The target is a PH domain-containing protein from the Bacteroidota/Chlorobiota group.

Target sequence: MADESEQEYQAWQEDIQYLVDVLKESFESTDASYYQDDLNNILYVELEGLDDYSDEEITEIAKPILEELDLDFEDIFLLPKNV

Starting nanobody, numbered sequentially along the chain: QVQLVESGGGLVQPGGSLRLSCAASGRLGLFYIINWVRQPPGKGLEWVSGINLWTLSTTYADSVEGRFTIIRDNDKKMVYLQMTSLKTEDTAVYYCARTEVGGDEFEYEGQGTQVTVSS

Folding the sequences together gives this model.
């Protein structure tokens, strides 16, 4: 039906926003944003305060979240946000 | 499974530069580190450098820090090792290898690429 692709797009955007919101809370971040590289199917998530964590800590916190949501990106990057 | 294939080795004089390439076939995965390890003649494997595939953080062995740079090209699924100020001690077969973040086992299947630093 014509409305199904719009509903699927909105659900996809809500899934991304949910991921970003959960990551923001989990890292106790004050500011989070994301952007996509559609050509390469890459998601960039920027989190204020991420610099305070080691790579091992970042992985321990984020890996179960990313595995549960199973988003279809080629790559997902977690980067510190300059604020 | 991902396959990693090394290339770019060669013969170079001390002080020279060389860029190694690690080409991935298939998905690299999100929670992995891509490493360069090397095996000098008659010795065991020595870790050289690593890059976290999702935070993009880089690490280096003390012996190469300041001389080598690990680089990821997201578009081409390539990881490079840019080597400068090469020394005879850098002579080795170089392998690229994947490890899980927090893991301690290197996954490598390539034959490596020979780097020879000699006058």
């Amino acid at each position: 039906m014509a409305d199904e692709s719009e509903q699927e797009y909105q659900a996809w955007q809500e899934d991304i926003q949910y991921l970003v919101d959960v990551l923001k809370e989990s890292f106790e971040s004050t500011d989070a944003s994301y952007y996509q590289d559609d050509l390469n199917n890459i998601l960039y998530v920027e989190l204020e305060g991420l610099d305070d964590y080691s790579d091992e800590e970042i992985t321990e916190i984020a890996k179960p979240i990313l595995e549960e949501l199973d988003l279809d990106f080629e790559d997902i990057f977690l980067l510190p946000k300059n604020v | 499974q991902v396959q990693l294939v090394e290339s770019g080795g060669g013969l170079v004089q001390p002080g020279g530069s060389l860029r190694l390439s690690c080409a991935a076939s298939g998905r690299l995965g999100l929670f992995y580190i891509i490493n360069w390890v090397r095996q000098p003649p008659g010795k065991g494997l020595e870790w050289v450098s690593g890059i976290n595939l999702w935070t993009l953080s880089t690490t280096y062995a003390d012996s190469v820090e300041g001389r080598f740079t690990i680089i990821r090209d997201n578009d081409k699924k390539m990881v490079y090792l840019q080597m400068t100020s090469l020394k005879t001690e850098d002579t080795a077969v170089y392998y690229c290898a994947r490890t899980e973040v927090g893991g301690d086992e290197f996954e490598y299947e390539g034959q490596g690429t020979q780097v020879t630093v000699s006058s």

The structures and binding effects described here may be plausible, but all are computed and none is measured.

## Round 1: L53→M

The binder swap L53→M is predicted to be damaging relative to the starting design, which remains the running best. Leucine only grazes target F77, and with methionine the nanobody cannot be placed reliably on the target. So faint an original contact does not explain the loss.

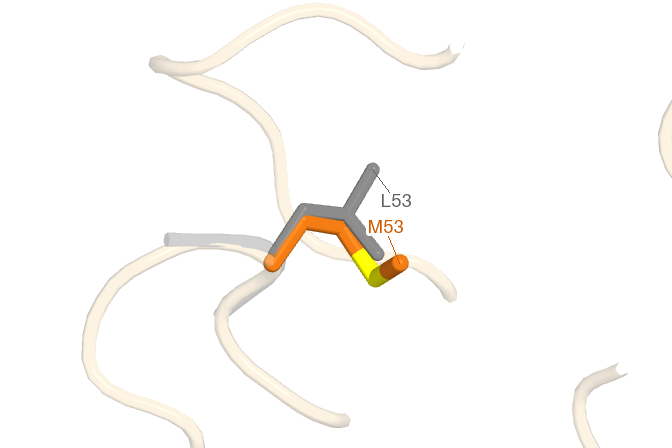
L53→M, with the old side chain gray and the new one orange; target residues are blue in close-ups, but none is near enough to appear here. Here and below, any dashes link polar atoms that lie close in one sampled model; the text goes by what most predictions agree on, which may be fewer bonds.

## Round 2: F31→Q

With F31→Q in the binder, predicted binding is weaker. Phenylalanine rests against K63, L66 and E67 on a target helix, whereas the glutamine variant has no dependable bound structure. Lysine and glutamate have charged tips but hydrocarbon stems, which together with leucine probably suit a nonpolar ring better than a polar amide.

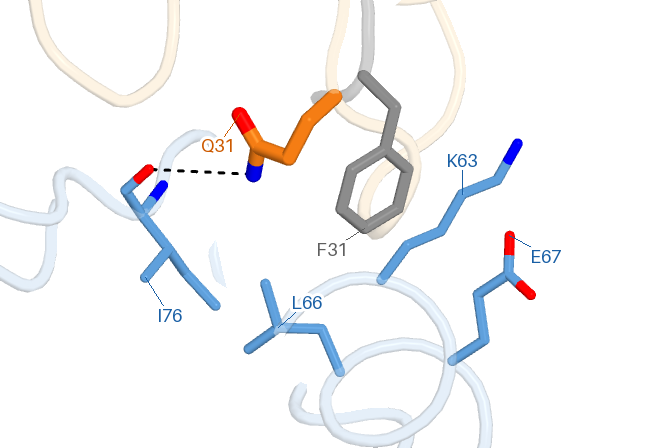
F31→Q beside target K63, L66, E67 and I76.

## Round 3: L53→F

The modelled interface deteriorates when the binder takes L53→F. A rigid aromatic ring replaces the leucine that brushes target F77, and the docking becomes uncertain. Aromatic rings can stack favorably, but nothing here shows that these two do.

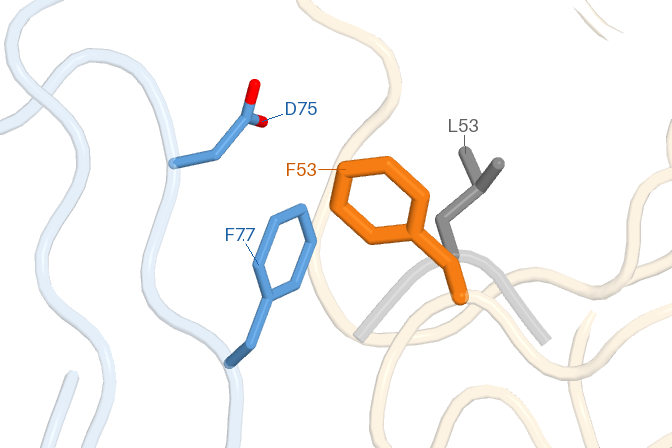
L53→F with target D75 and F77.

## Round 4: L53→I

The nanobody carrying L53→I is predicted to bind more weakly. No trustworthy placement emerges to compare with leucine's light touch on target F77. Isoleucine matches leucine in size and greasiness but branches closer to the backbone, so the exact shape of this side chain may matter, perhaps for the conformation of the binder's own loop.

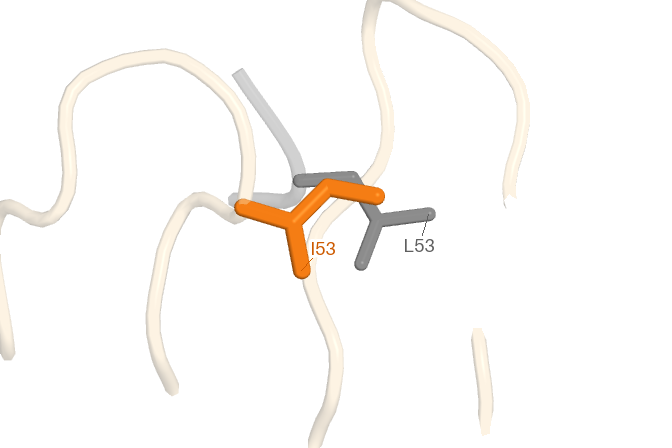
L53→I, with no target residue close enough to be drawn.

## Round 5: F31→E

F31→E in the binder is predicted to destabilize the complex. The swap removes the ring lying against target K63, L66 and E67, and leaves the binding geometry unresolved. Glutamate could in principle pair with K63, but any such benefit seems outweighed by lost nonpolar packing and possibly by repulsion from E67.

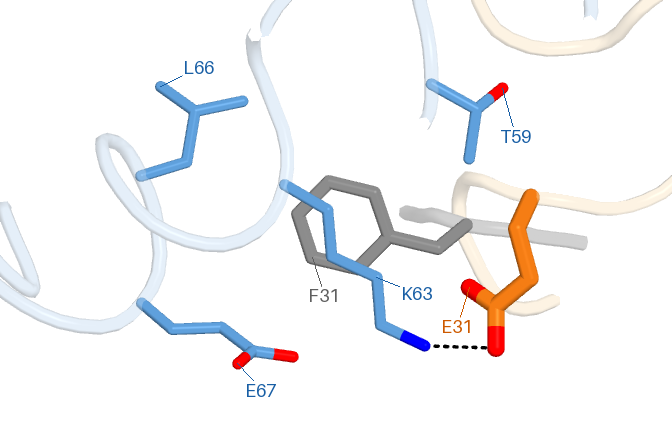
F31→E alongside target T59, K63, L66 and E67.

## Round 6: N52→K

Predicted binding is weaker after the binder swap N52→K. Asparagine sits against target D55, while the lysine variant finds no convincing bound arrangement. A positive charge near aspartate sounds attractive, but a salt bridge also needs the proper distance, and lysine may be too long for this spot.

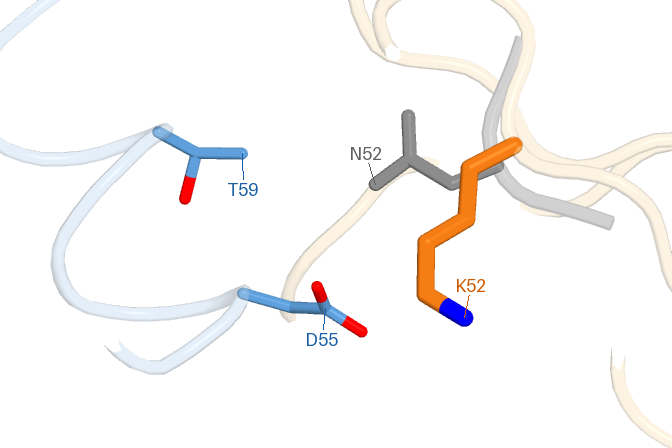
N52→K near target D55 and T59.

## Round 7: F31→D

The binder swap F31→D is predicted to be damaging, so the starting design is still the running best. Without phenylalanine against target K63, L66 and E67, the nanobody's position is again uncertain. Aspartate is short, charged and costly to strip of water, which likely makes it a poor cover for this patch, as with glutamine and glutamate.

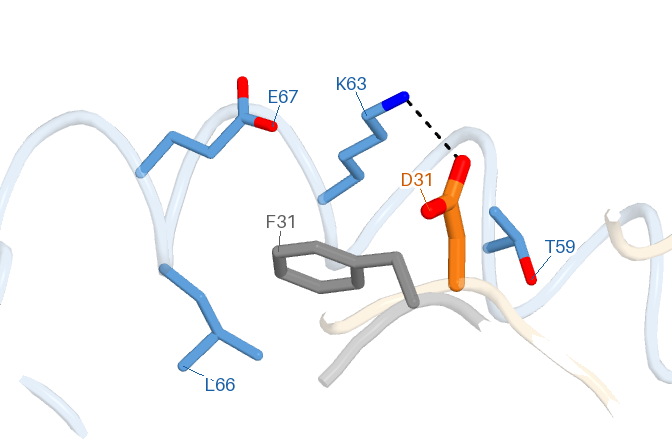
F31→D with target T59, K63, L66 and E67.

## Round 8: N52→T

With N52→T in the binder, the modelled interface improves, and this variant becomes the running best. Asparagine simply leans on target D55, whereas threonine keeps that contact and adds a hydrogen bond to it. Target T59 also gains packing from binder F31 and a hydrogen bond from binder W54. A compact side chain with a hydroxyl may both suit the aspartate and let its neighbors settle against the helix.

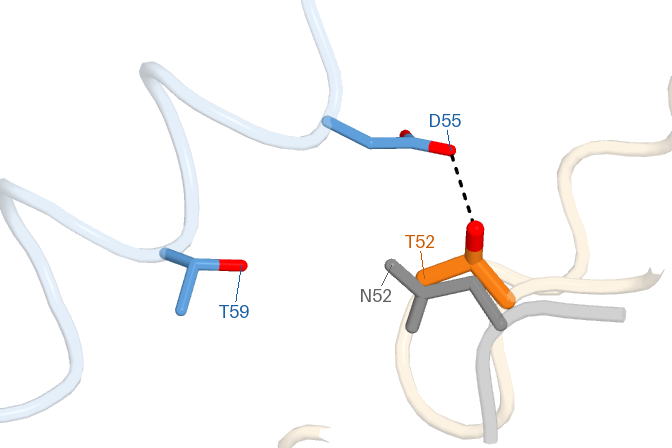
N52→T beside target D55 and T59.

## Round 9: V101→I

The binder swap V101→I is predicted to be tolerated, with no clear gain or loss. Valine in the running best touches target E56 and T59, and isoleucine touches the same residues. The extra carbon apparently fits without finding a new partner, and the running best keeps valine.

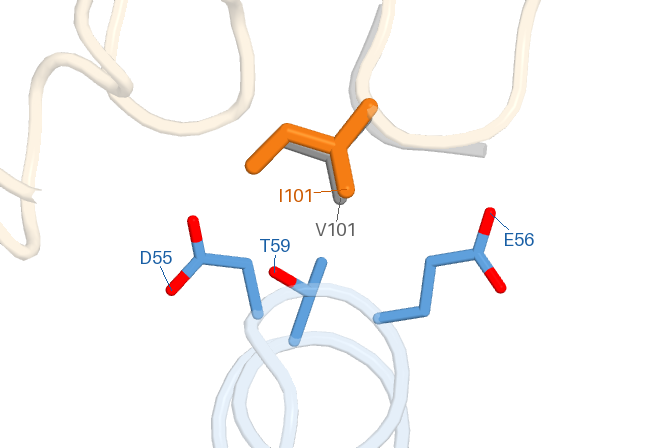
V101→I with target D55, E56 and T59.

## Round 10: T55→S

T55→S in the binder is predicted to destabilize the complex severely. Threonine hydrogen-bonds to target D55 and nestles against target I58; the serine variant cannot be docked with confidence. Serine retains the hydroxyl but lacks the methyl group, which suggests that the methyl supplies useful packing, holds the hydroxyl in position, or both. Even a conservative swap can be expensive when a residue does double duty.

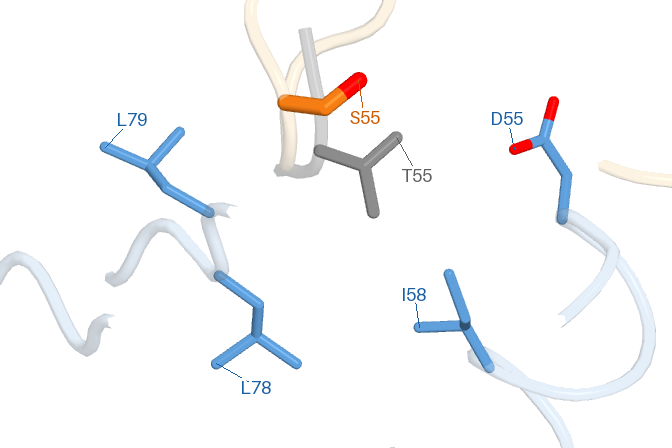
T55→S among target D55, I58, L78 and L79.

## Round 11: S57→H

With S57→H, the nanobody is predicted to bind more tightly, and the swap joins N52→T in the running best. Histidine preserves the hydrogen bond that serine makes to target D55 and also presses against that residue. Binder V101 now reaches D55 too. The likely benefit is that a polar ring offers more contact surface while still satisfying the aspartate.

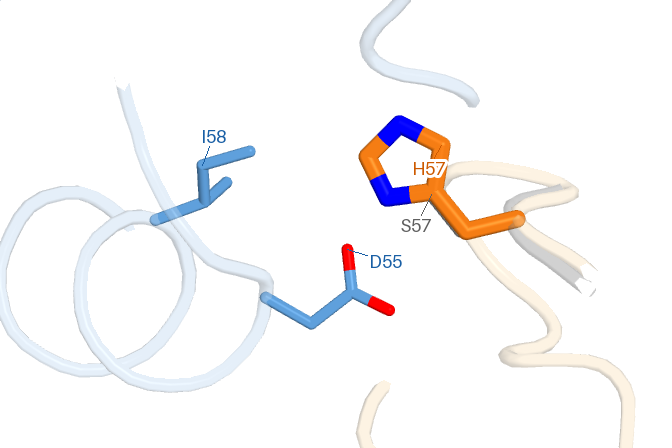
S57→H next to target D55 and I58.

## Round 12: R27→N

The modelled interface deteriorates sharply with the binder swap R27→N. In the running best, arginine lies against target E74, which the shorter asparagine scarcely reaches. Farther away, binder W54 loses its hydrogen bond to target T59, and binder R72 comes off target F77. Arginine's length and positive charge plausibly suit this acidic target loop and help steady the rest of the interface.

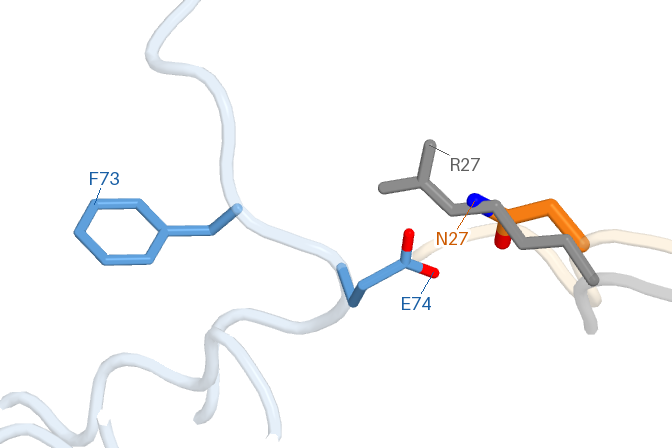
R27→N with target F73 and E74.

## Round 13: F31→E with T52 and H57

Made this time in the binder carrying T52 and H57, F31→E is predicted to be highly damaging. Phenylalanine covers target T59, K63 and L66, but glutamate only skims T59 and K63. Binder W54 picks up contact with K63, while binder R72 loses both its salt bridge to target D75 and its contact with target F77. The earlier gains evidently cannot make up for the ring, whose removal seems to disturb the fit beyond its own patch.

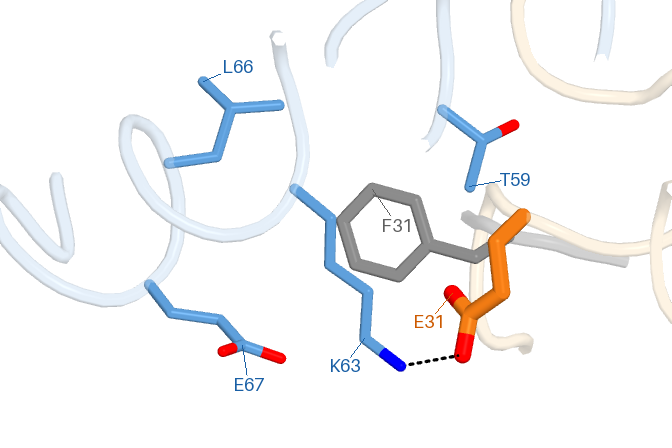
F31→E beside target T59, K63, L66 and E67.

## Round 14: L56→F

Predicted binding is far weaker with L56→F in the binder. Leucine fits against F77 and L79 on a target strand, and the phenylalanine variant yields no reliable complex. Both side chains are hydrophobic, so the trouble is probably the size or flat shape of the ring.

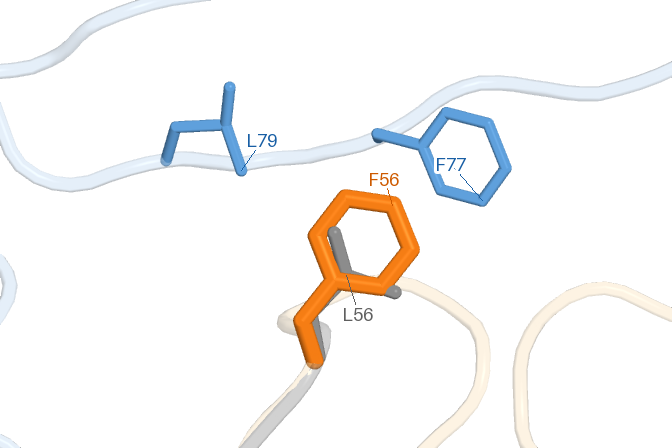
L56→F alongside target F77 and L79.

## Round 15: L53→Y

The binder swap L53→Y is predicted to destabilize the complex greatly. Leucine has only marginal contact with target F77, and the tyrosine variant's placement is too uncertain to read. Methionine, phenylalanine, isoleucine and tyrosine all fall short here, consistent with leucine helping to shape the binder's loop, although the contacts cannot confirm this.

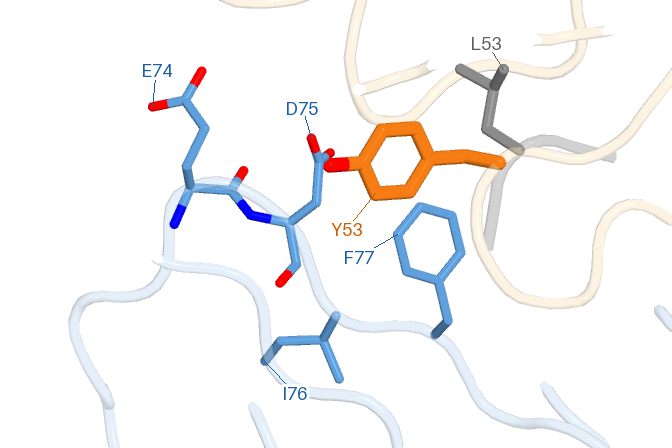
L53→Y laid onto the earlier design's pose, with target E74, D75, I76 and F77.

## Round 16: W54→L

W54→L in the binder is predicted to be advantageous and is carried into the running best. Tryptophan contacts target I58, T59, A62, L66 and L78, and hydrogen-bonds to T59. Leucine keeps only the packing on L78 and the backbone-to-backbone hydrogen bond that tryptophan also makes with it. In addition, binder T52 loses its hydrogen bond to target D55, and binder R72 no longer touches target F77.

These losses do not explain the gain. The bulky tryptophan may carry some strain that leucine relieves, but that is conjecture; a residue with many contacts is not necessarily the best fit.

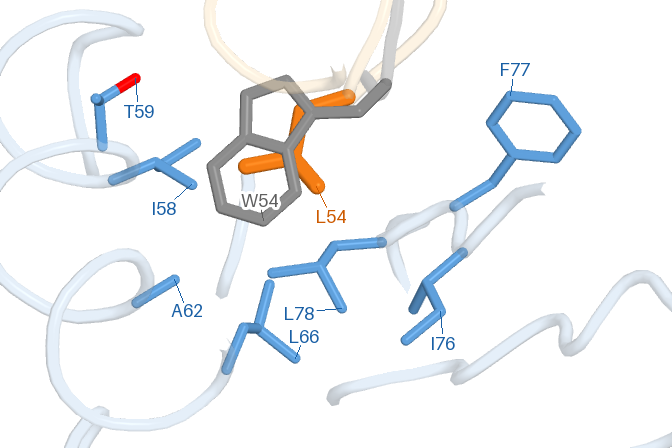
W54→L with target I58, T59, A62, L66, I76, F77 and L78.

## Round 17: L56→Y

The nanobody with L56→Y is predicted to bind much more weakly, and the running best keeps leucine. Both side chains rest on target F77, and binder R72 even regains contact with that residue, so the contacts leave the result unexplained. Taken with L56→F, it suggests that this position accommodates a branched aliphatic side chain much better than an aromatic one.

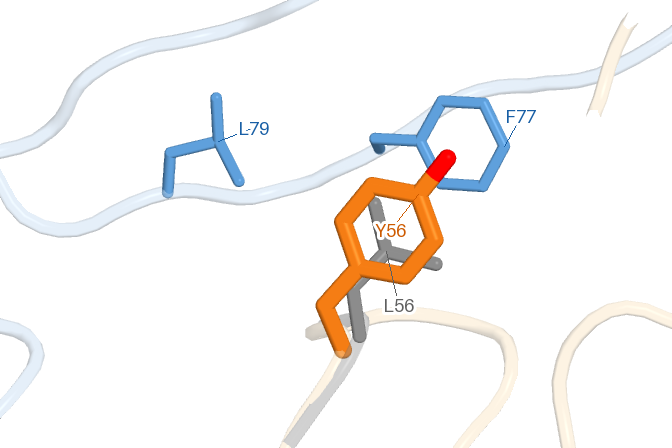
L56→Y beside target F77 and L79.

## What this target wants from a binder

The best design overall combines N52→T, S57→H and W54→L. Its interface is modelled with confidence, and its predicted binding is far stronger than that of the starting design.

Final sequence: QVQLVESGGGLVQPGGSLRLSCAASGRLGLFYIINWVRQPPGKGLEWVSGITLLTLHTTYADSVEGRFTIIRDNDKKMVYLQMTSLKTEDTAVYYCARTEVGGDEFEYEGQGTQVTVSS

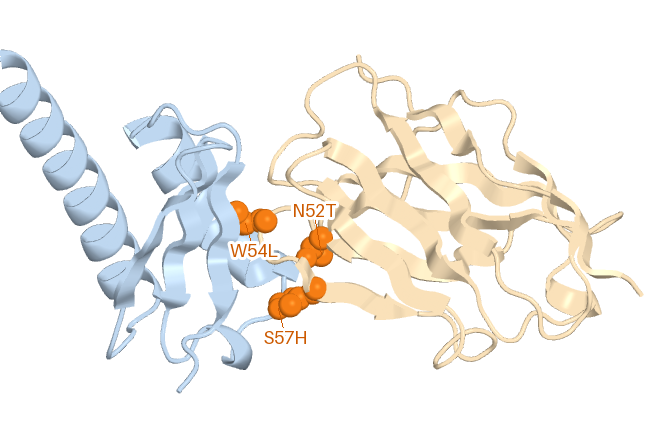
The whole final complex, with the target pale blue, the binder pale orange and the side chains that differ from the start as orange spheres.

Around target D55, the predictions favor polar binder residues that also pack closely: threonine at 52, threonine at 55 and histidine at 57. All touch or bond to the aspartate in the final model, with the hydrogen bonds coming from T55 and H57. Nearby binder position 101 accepts valine or isoleucine. Farther along the helix, target T59, K63, L66 and E67 are best served, among the residues tried, by phenylalanine at binder position 31.

Along the target strand bearing F77 and L78, the predictions favor leucines at binder positions 53, 54 and 56. L54 pairs its backbone with target L78, L56 lies against target F77, and L53 is preferred despite having little direct contact.

At target E74 and D75, the modelled interface uses long, positive side chains. Binder R27 forms a salt bridge with E74 and hydrogen bonds to the backbone of target F73 and E74. Binder R72 and K77 add salt bridges to this acidic patch, though no swap tests their importance.

The predictions argue against glutamine or acidic residues at binder position 31, aromatic rings at 53 or 56, lysine at 52 and asparagine at 27. They also disfavor some swaps that look mild, namely serine at 55 and isoleucine or methionine at 53, which suggests that side-chain shape matters here along with chemical class.